A phenylalanine, with two leucines close by, marked the site on this target, a cupin domain-containing protein from Actinomycetes. The binder was a nanobody of 121 residues. All structures were computed, and the effect of each replacement was judged by comparing predicted interfaces, not by measurement.

Target sequence: MEATYPSAPGDTLVFENDRVRVWSMTLEPGGMFDFHQHHYDHVILWPDSGQAVGQDLGDPNWGISLAVELGFVLFQTVGTAEPLNPHRIRNVGDKAVTHYIIELISERSPSGTHLPRETNGRETFLDENSGG

Starting nanobody: QVQLVETGGGLVQPGGSLRLSCAASGFTFSEYGMGWARQVPGKGLEWVSYIYDSRGTAYQDSVKGRFTISRDNAKSTVYLQMNSLKPEDTAVYYCATGTPSDNNPRHFASWGQGTQVTVSS

The two are predicted to dock like this:
């Protein structure tokens, strides 16, 4: 079996820097995002509610039914030794849904000064030099 | 020192209902996804349902629409409401914790002792 699968976990790249890559995926009712394979630890965020089914490669069935409420968030570890099994997702709800996949593509130590833990709600924003 | 204790199993006729409870201790309950798996006679262990530590639930296709997973973080308890029970639902049901590093609803870290559910005429 020599097949390869796309590593892009969404249909639109929304933001990228040297630490994260953010994708969106929009699915109409009945729409599907086909088999893809995650290579990075990632956060999944559903800003709105949704219903989906998932299928892992090699499973004859859409074996996982997912129902999420507004603000659903999860973290998924891929591991350095092996990518996740390719999988696909289908919107089985009655409305179009968009969710986001935030890939963690590198880790960096903080290099700046910590911001205050508390801010005063009566003030405008501190300028850069007021904190450092 | 994670402890998971299931209750609520029993004998029920086809079409009946049961509600399983799982009391958890020894960890910060609200930070973990929780789930149910079942040991079906002759078929091995299979995943049933999962409730994330956030606002989501997942179900195996064969129980979708009949089973409902819920949780009460104040009581450190997860529930499985099982309606429209069928003979093929007969199994030992286990409560289990997810892992913080793997949100695959088929991967569980710690397990309870199990509770028997028997669906028979």
């Amino acid at each position: 079996m020599e097949a390869t699968y796309p590593s892009a976990p969404g249909d639109t790249l929304v933001f990228e820097n040297d630490r994260v890559r953010v994708w969106s995926m929009t699915l109409e009712p009945g729409g599907m995002f086909d088999f893809h394979q995650h290579h990075y630890d990632h956060v999944i965020l559903w800003p709105d509610s949704g219903q989906a089914v998932g299928q892992d490669l090699g499973d004859p069935n859409w074996g996982i039914s997912l129902a999420v409420e507004l603000g659903f968030v999860l973290f998924q570890t891929v591991g350095t030794a092996e990518p996740l099994n390719p999988h696909r997702i289908r919107n089985v709800g009655d409305k179009a849904v968009t969710h986001y996949i935030i890939e963690l593509i590198s880790e960096r130590s903080p290099s700046g000064t910590h911001l205050p833990r508390e801010t005063n709600g009566r003030e405008t924003f501190l300028d850069e030099n007021s904190g450092g | 020192q994670v402890q998971l204790v299931e209750t609520g199993g029993g004998l029920v006729q086809p079409g009946g209902s049961l509600r399983l409870s799982c009391a958890a201790s020894g960890f910060t309950f609200s930070e973990y996804g929780m789930g149910w798996a079942r040991q079906v006679p002759g078929k091995g262990l299979e995943w049933v349902s999962y409730i994330y530590d956030s606002r989501g639930t997942a179900y195996q296709d064969s129980v979708k629409g009949r089973f409902t997973i819920s949780r009460d973080n104040a009581k450190s308890t997860v529930y499985l409401q099982m309606n429209s029970l069928k003979p093929e639902d007969t199994a030992v049901y286990y409560c289990a914790t997810g892992t913080p590093s793997d949100n695959n609803p088929r991967h569980f870290a710690s397990w309870g002792q199990g509770t028997q559910v028997t669906v028979s005429s």

Numbering runs sequentially along each chain and follows no antibody scheme. In the starting model, the binder's Tyr52, in CDR2, rested on that phenylalanine, Phe72, and on Leu66 and Leu74. The binder's Arg55, Thr57, Tyr59 and Asp61 formed backbone hydrogen bonds with the target's Glu69, Ala67, Ser65 and Gly63, respectively, much as strands pair in a sheet. CDR3 lay along the target from Leu74 to Thr77. Each trial altered the best design so far, called the working design.

## Trial 1: positions 53 and 103

The first trial combined Asp53Pro in CDR2 with Asn103Asp in CDR3. Asp53 had no lasting contact with the target, whereas Asn103 lay against the target's Leu74 and hydrogen-bonded to the backbone of Phe75. The pair probably left the binder binding more tightly, and the variant became the working design.

Pro53 also stayed clear of the target. Asp103 kept the earlier contacts and added packing and backbone pairing with Phe75. The binder's Ser54 settled against Phe72 and Val73, and its Asp102 bonded to the backbone of Thr77, although Arg55 and Asp61 lost their backbone pairing. Proline may have stiffened CDR2, and aspartate is a good acceptor for a backbone amide, but neither replacement could be credited alone.

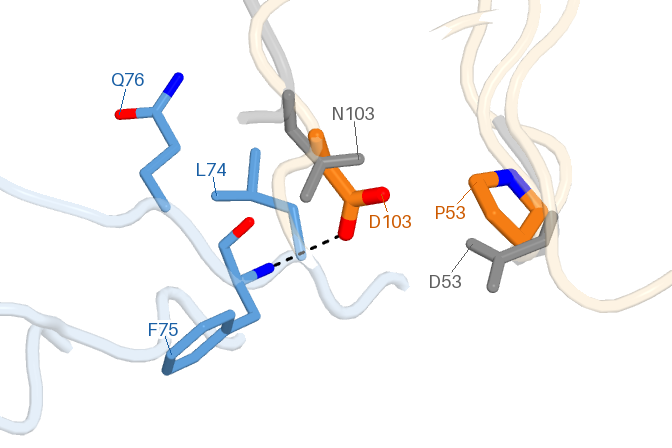
Asn103Asp and Asp53Pro with the target's Leu74, Phe75 and Gln76; old side chains are gray, new ones orange and target residues blue. Only one of the repeated predictions is pictured each time, with dashes for its possible hydrogen bonds; some don't hold up in repeat predictions, and the text doesn't count them.

## Trial 2: position 56

Gly56Arg was made in CDR2, where the glycine only grazed the target's Ala67, Val68 and Phe72. As a result, much of the predicted affinity was lost, and the glycine was kept. The variant could not be placed on the target with confidence. Arginine may have found no room so near the target's strand, or the loop may have needed a backbone shape that glycine adopts easily.

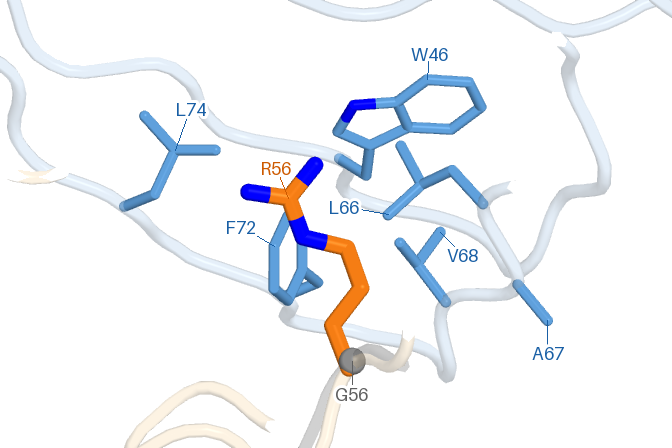
Gly56Arg, laid onto the earlier design's pose, with the target's Leu66, Ala67, Val68 and Phe72.

## Trial 3: position 101

Ser101Tyr replaced a CDR3 serine that lay in light contact with the target's Phe75 and Thr77. Carrying it, the nanobody was predicted to bind about as well as the working design, which remained unchanged. The tyrosine leaned on Phe75, and its backbone hydrogen-bonded to Thr77, but the binder's neighboring Asp102 lost its hold on that threonine. The gain and the loss may have canceled.

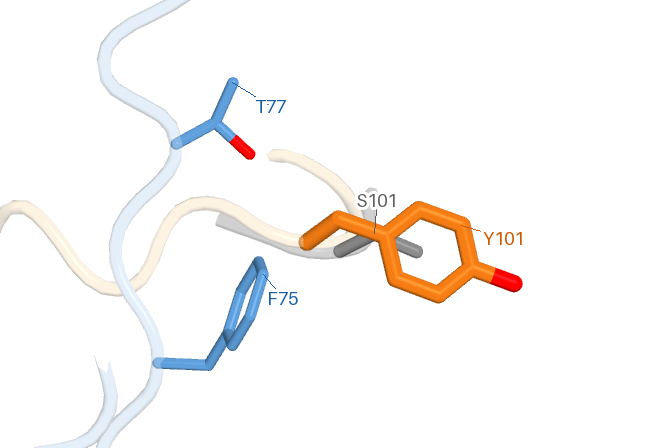
Ser101Tyr with the target's Phe75 and Thr77.

## Trial 4: position 103

Asp103Val replaced the CDR3 aspartate that rested on the target's Leu74 and Phe75 and bonded to the Phe75 backbone. Once valine was in place, the binder was predicted to bind far more loosely, so the aspartate stayed. No reliable pose emerged. Valine might seem suited to such hydrophobic neighbors, but its side chain cannot hydrogen-bond, and the target's backbone probably needed a polar partner here.

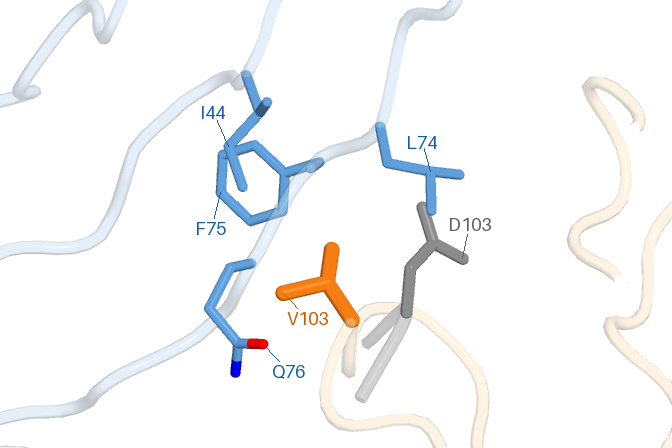
Asp103Val with the target's Leu74, Phe75 and Gln76.

## Trial 5: position 52

Tyr52Gly removed the CDR2 ring that covered the target's Leu66, Phe72 and Leu74. All told, the variant was expected to bind much more weakly, and it was set aside. Its position on the target was uncertain. Glycine has no side chain to bury against this hydrophobic patch, so the binder had probably lost an anchor.

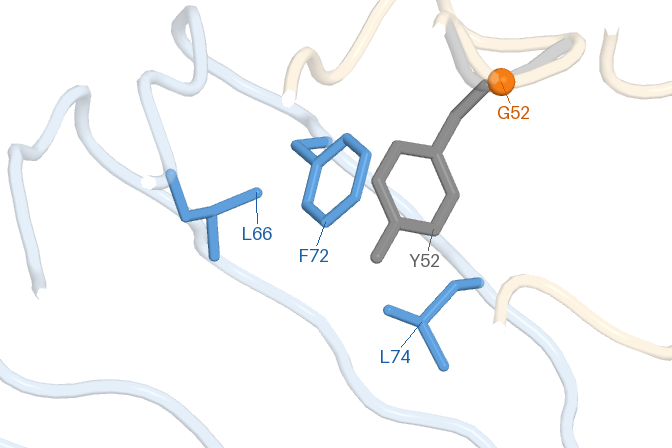
Tyr52Gly, laid onto the earlier design's pose, with the target's Leu66, Phe72 and Leu74.

## Trial 6: positions 57 and 59

Thr57Ala and Tyr59Glu were made together in CDR2, at residues whose backbones paired with the target's Ala67 and Ser65, respectively. They probably left the binder binding far less tightly, and neither was retained. The model gave no dependable arrangement of the complex. Although the old bonds came from the backbone, threonine and tyrosine favor an extended strand more than alanine and glutamate do, so the pairing may have weakened. The share due to each replacement was unknown.

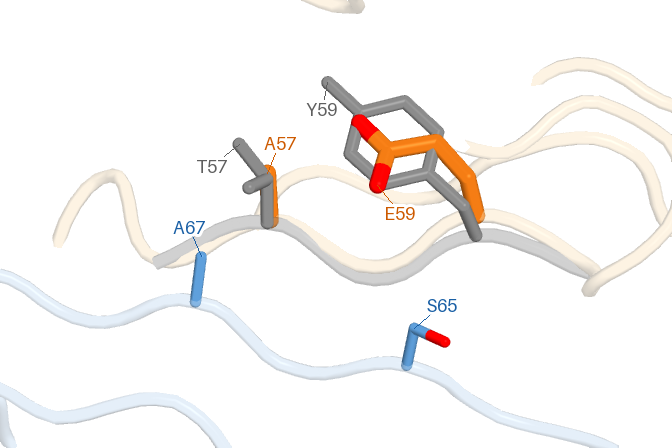
Thr57Ala and Tyr59Glu, laid onto the earlier design's pose, with the target's Ser65 and Ala67.

## Trial 7: position 103

Asp103Glu lengthened by one carbon the binder side chain that sat against the target's Leu74 and Phe75 and bonded to the latter's backbone. Predicted affinity fell sharply as a result, and the working design kept its aspartate.

Glutamate preserved the hydrogen bonds to Phe75 and the contact with Leu74. It no longer packed against Phe75, however, and the binder's Asp102 lost its bond to the Thr77 backbone. These were modest changes for so large a drop. Together with the valine result, they suggested that the position required a side chain both polar and short.

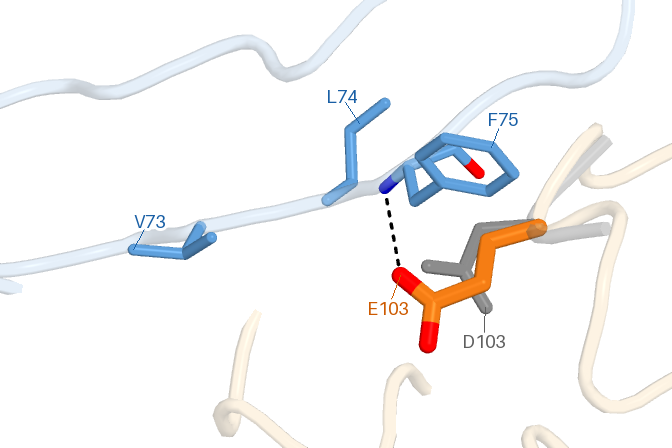
Asp103Glu with the target's Val73, Leu74 and Phe75.

## Trial 8: positions 54 and 57

Ser54Gly was combined with Thr57Ile in CDR2. Ser54 touched the target's Phe72 and Val73 and bonded to the Val73 backbone, while Thr57 paired with Ala67. Carrying both replacements, the nanobody was probably a weaker binder than the working design, and it went no further.

Gly54 merely brushed Phe72. Ile57 maintained the pairing with Ala67, and the binder's Arg55 and Asp61 regained theirs with Glu69 and Gly63. Losing the serine's contacts was a plausible cause of the decline, though a cost from isoleucine could not be excluded.

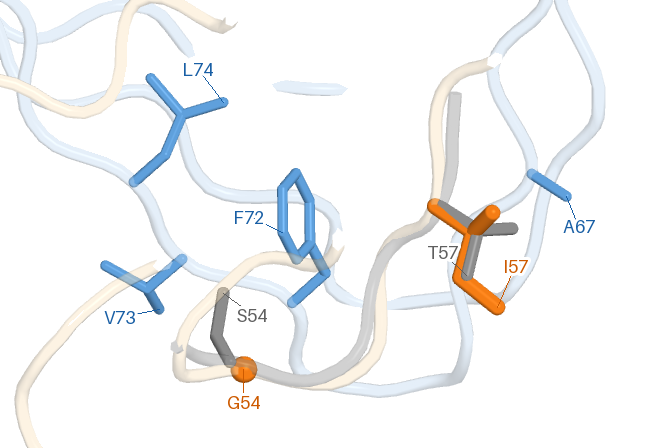
Ser54Gly and Thr57Ile with the target's Ala67, Phe72, Val73 and Leu74.

## Trial 9: positions 103 and 105

Asp103Val was paired with Pro105Val in CDR3. The aspartate held the target's Leu74 and Phe75, and the proline made only glancing contact with Ile64 and Gln76. Once both valines were present, the modelled binding was far looser, and the pair was discarded. No trustworthy pose was found. Asp103Val alone had caused a similar loss, so the trial showed only that Pro105Val did not rescue it.

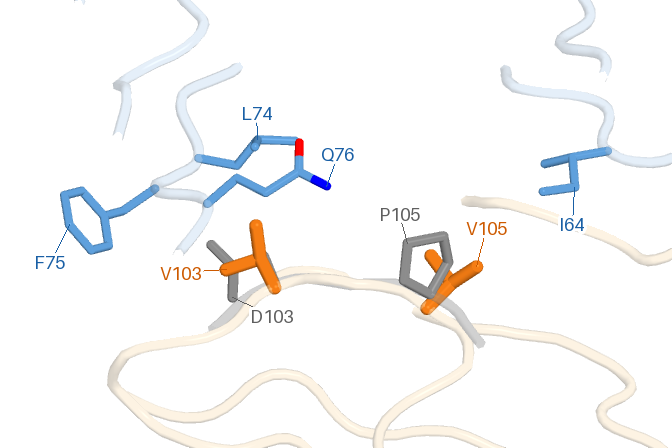
Asp103Val and Pro105Val with the target's Ile64, Leu74, Phe75 and Gln76.

## Trial 10: position 57

Thr57Asp changed the CDR2 residue whose backbone paired with the target's Ala67. All told, this variant was predicted to bind far more weakly, and threonine remained. The binder had no well-defined placement. Threonine and isoleucine, both branched at the beta carbon and suited to strands, had supported the pairing, whereas the variants with alanine or aspartate gave no clear pose. Strand preference was therefore a likely factor, and a negative charge near the target's Glu69 may have added to the cost.

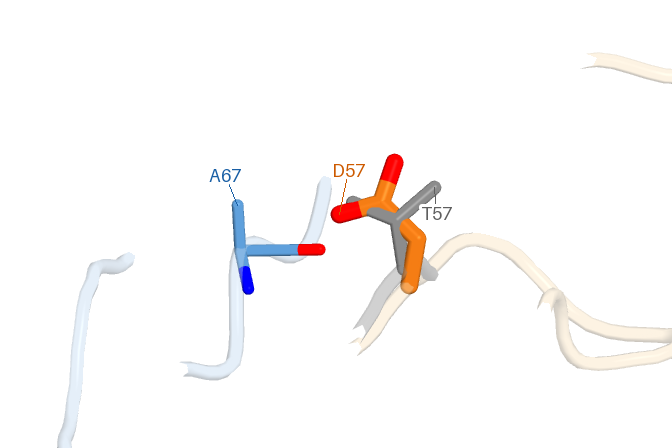
Thr57Asp, laid onto the earlier design's pose, with the target's Ala67.

## Trial 11: position 52

Tyr52Leu put an aliphatic side chain in place of the CDR2 ring lying on the target's Leu66, Phe72 and Leu74. It probably left the binder binding much less tightly and was not carried forward. The prediction did not settle on a convincing complex. Hydrophobicity alone was apparently insufficient, perhaps because leucine lacks the reach and flat face with which tyrosine spanned the patch.

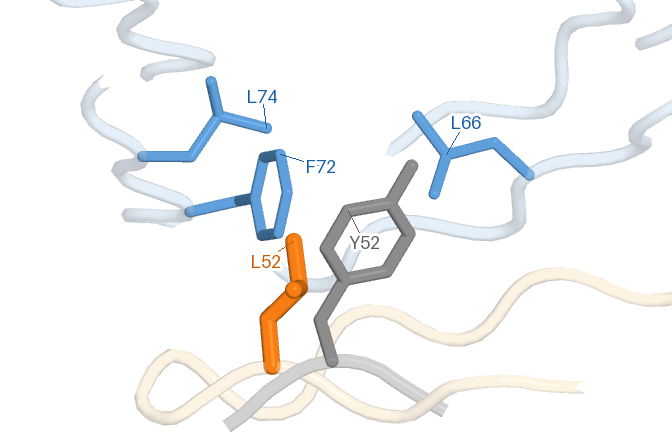
Tyr52Leu with the target's Leu66, Phe72 and Leu74.

## Trial 12: position 106

Arg106Gly removed a CDR3 side chain that lay against the target's Ile64 in the working design and had formed salt bridges with its Asp56 and Asp59 in the starting model. As a result, predicted affinity was lost, and the arginine was kept.

Glycine made no persistent contact. The binder's Asp102 let go of Thr77, and Asp103 stopped packing against Phe75. New contacts from its Arg55, Asp61 and Ser101 evidently did not compensate. Arginine may have steadied CDR3 while also supplying positive charge near an acidic part of the target.

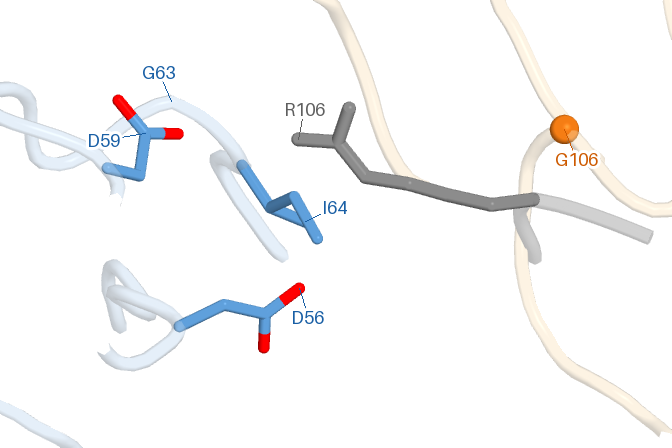
Arg106Gly with the target's Asp56, Asp59, Gly63 and Ile64.

## Trial 13: positions 52 and 102

Tyr52Ile in CDR2 was combined with Asp102Gly in CDR3. The tyrosine covered the target's Leu66, Phe72 and Leu74, and the aspartate touched Thr77 and bonded to its backbone. With these replacements, the nanobody was probably a much weaker binder than the working design, and both were dropped. Its pose could not be established. Given the glycine and leucine results at position 52, losing the ring could have been enough, so the effect of Asp102Gly remained unknown.

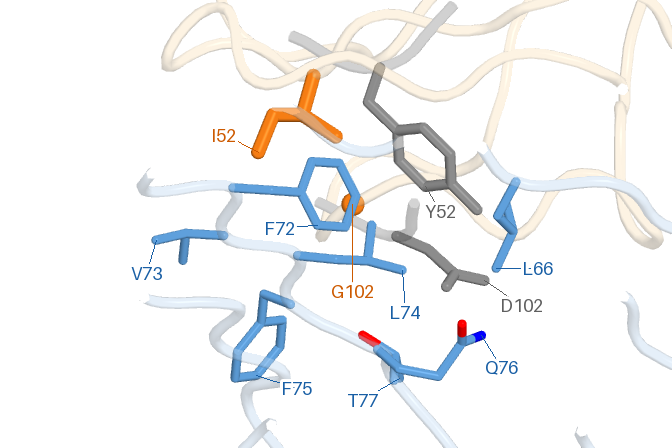
Tyr52Ile and Asp102Gly with the target's Leu66, Phe72, Leu74 and Thr77.

## Trial 14: position 54

Ser54Lys replaced the CDR2 serine that contacted the target's Phe72 and Val73 and bonded to the Val73 backbone. Once lysine was introduced, the binder was predicted to bind more tightly, and this variant became the working design.

Lys54 gave up the serine's contacts and reached the target's Asp127, in a helix. The binder's Arg55 exchanged a salt bridge with Glu69 for backbone pairing and packed against Glu69 and Gly71. The long, positive lysine probably suited the acidic surface around Asp127, although no salt bridge was seen there. Unlike glycine in trial 8, it offered a new contact in return for those it lost.

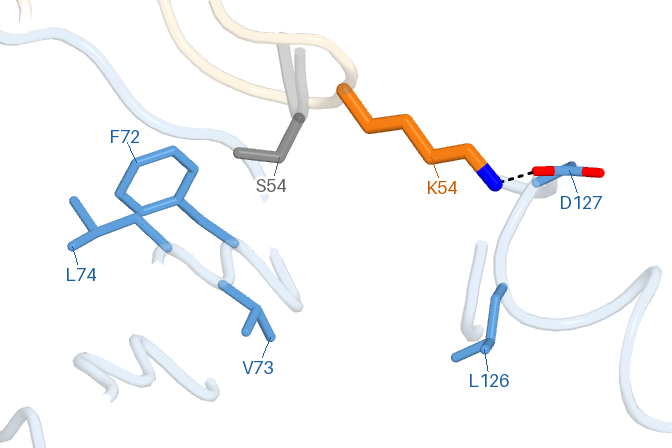
Ser54Lys with the target's Phe72, Val73, Leu126 and Asp127.

## Trial 15: position 101

Ser101Asp altered a CDR3 residue whose backbone now hydrogen-bonded to the target's Thr77. All told, the variant was predicted to bind about as well as before, and the serine was retained. Aspartate made the same bond. Since that contact did not involve the side chain, it may explain why serine, tyrosine and aspartate fared alike.

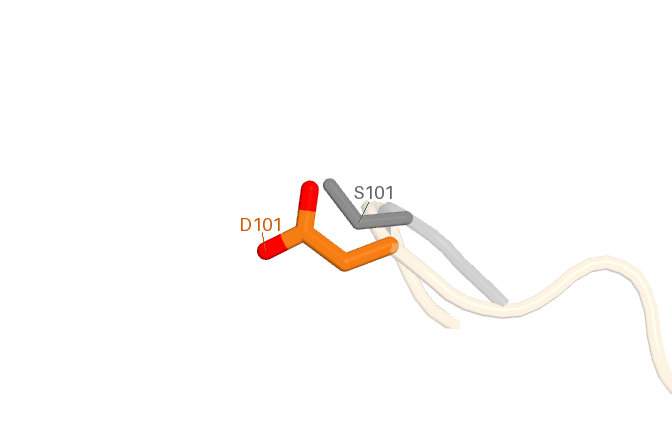
Ser101Asp, with no target residue close enough to be drawn.

## What the predictions favored

The best design was that of trial 14, carrying Asp53Pro, Ser54Lys and Asn103Asp. It was predicted to bind far better than the starting nanobody, although confidence in its modelled interface was only moderate.

Final nanobody: QVQLVETGGGLVQPGGSLRLSCAASGFTFSEYGMGWARQVPGKGLEWVSYIYPKRGTAYQDSVKGRFTISRDNAKSTVYLQMNSLKPEDTAVYYCATGTPSDDNPRHFASWGQGTQVTVSS

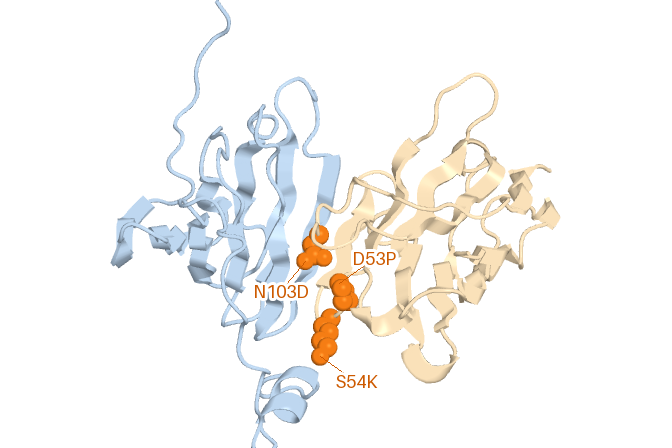
The final complex, with the target pale blue, the binder pale orange and side chains that differ from the start shown as orange spheres.

The predictions favored a binder that covered the target's hydrophobic patch and paired with the backbone on either side. In CDR2, this meant tyrosine at position 52 over Leu66, Phe72 and Leu74, glycine at 56, and strand-forming residues at 57 and probably 59, opposite Ala67 and Ser65. Lysine at 54 extended the interface to Asp127. In CDR3, they favored a short, polar aspartate at 103 against the target's Phe75 backbone, and arginine at 106, which formed a salt bridge with the target's Asp56 in the final model. Position 101 was tolerant, and Pro53 was never tested alone.

The choices to avoid were glycine or an aliphatic residue at 52, arginine at 56, aspartate at 57, valine or the longer glutamate at 103, and glycine at 106.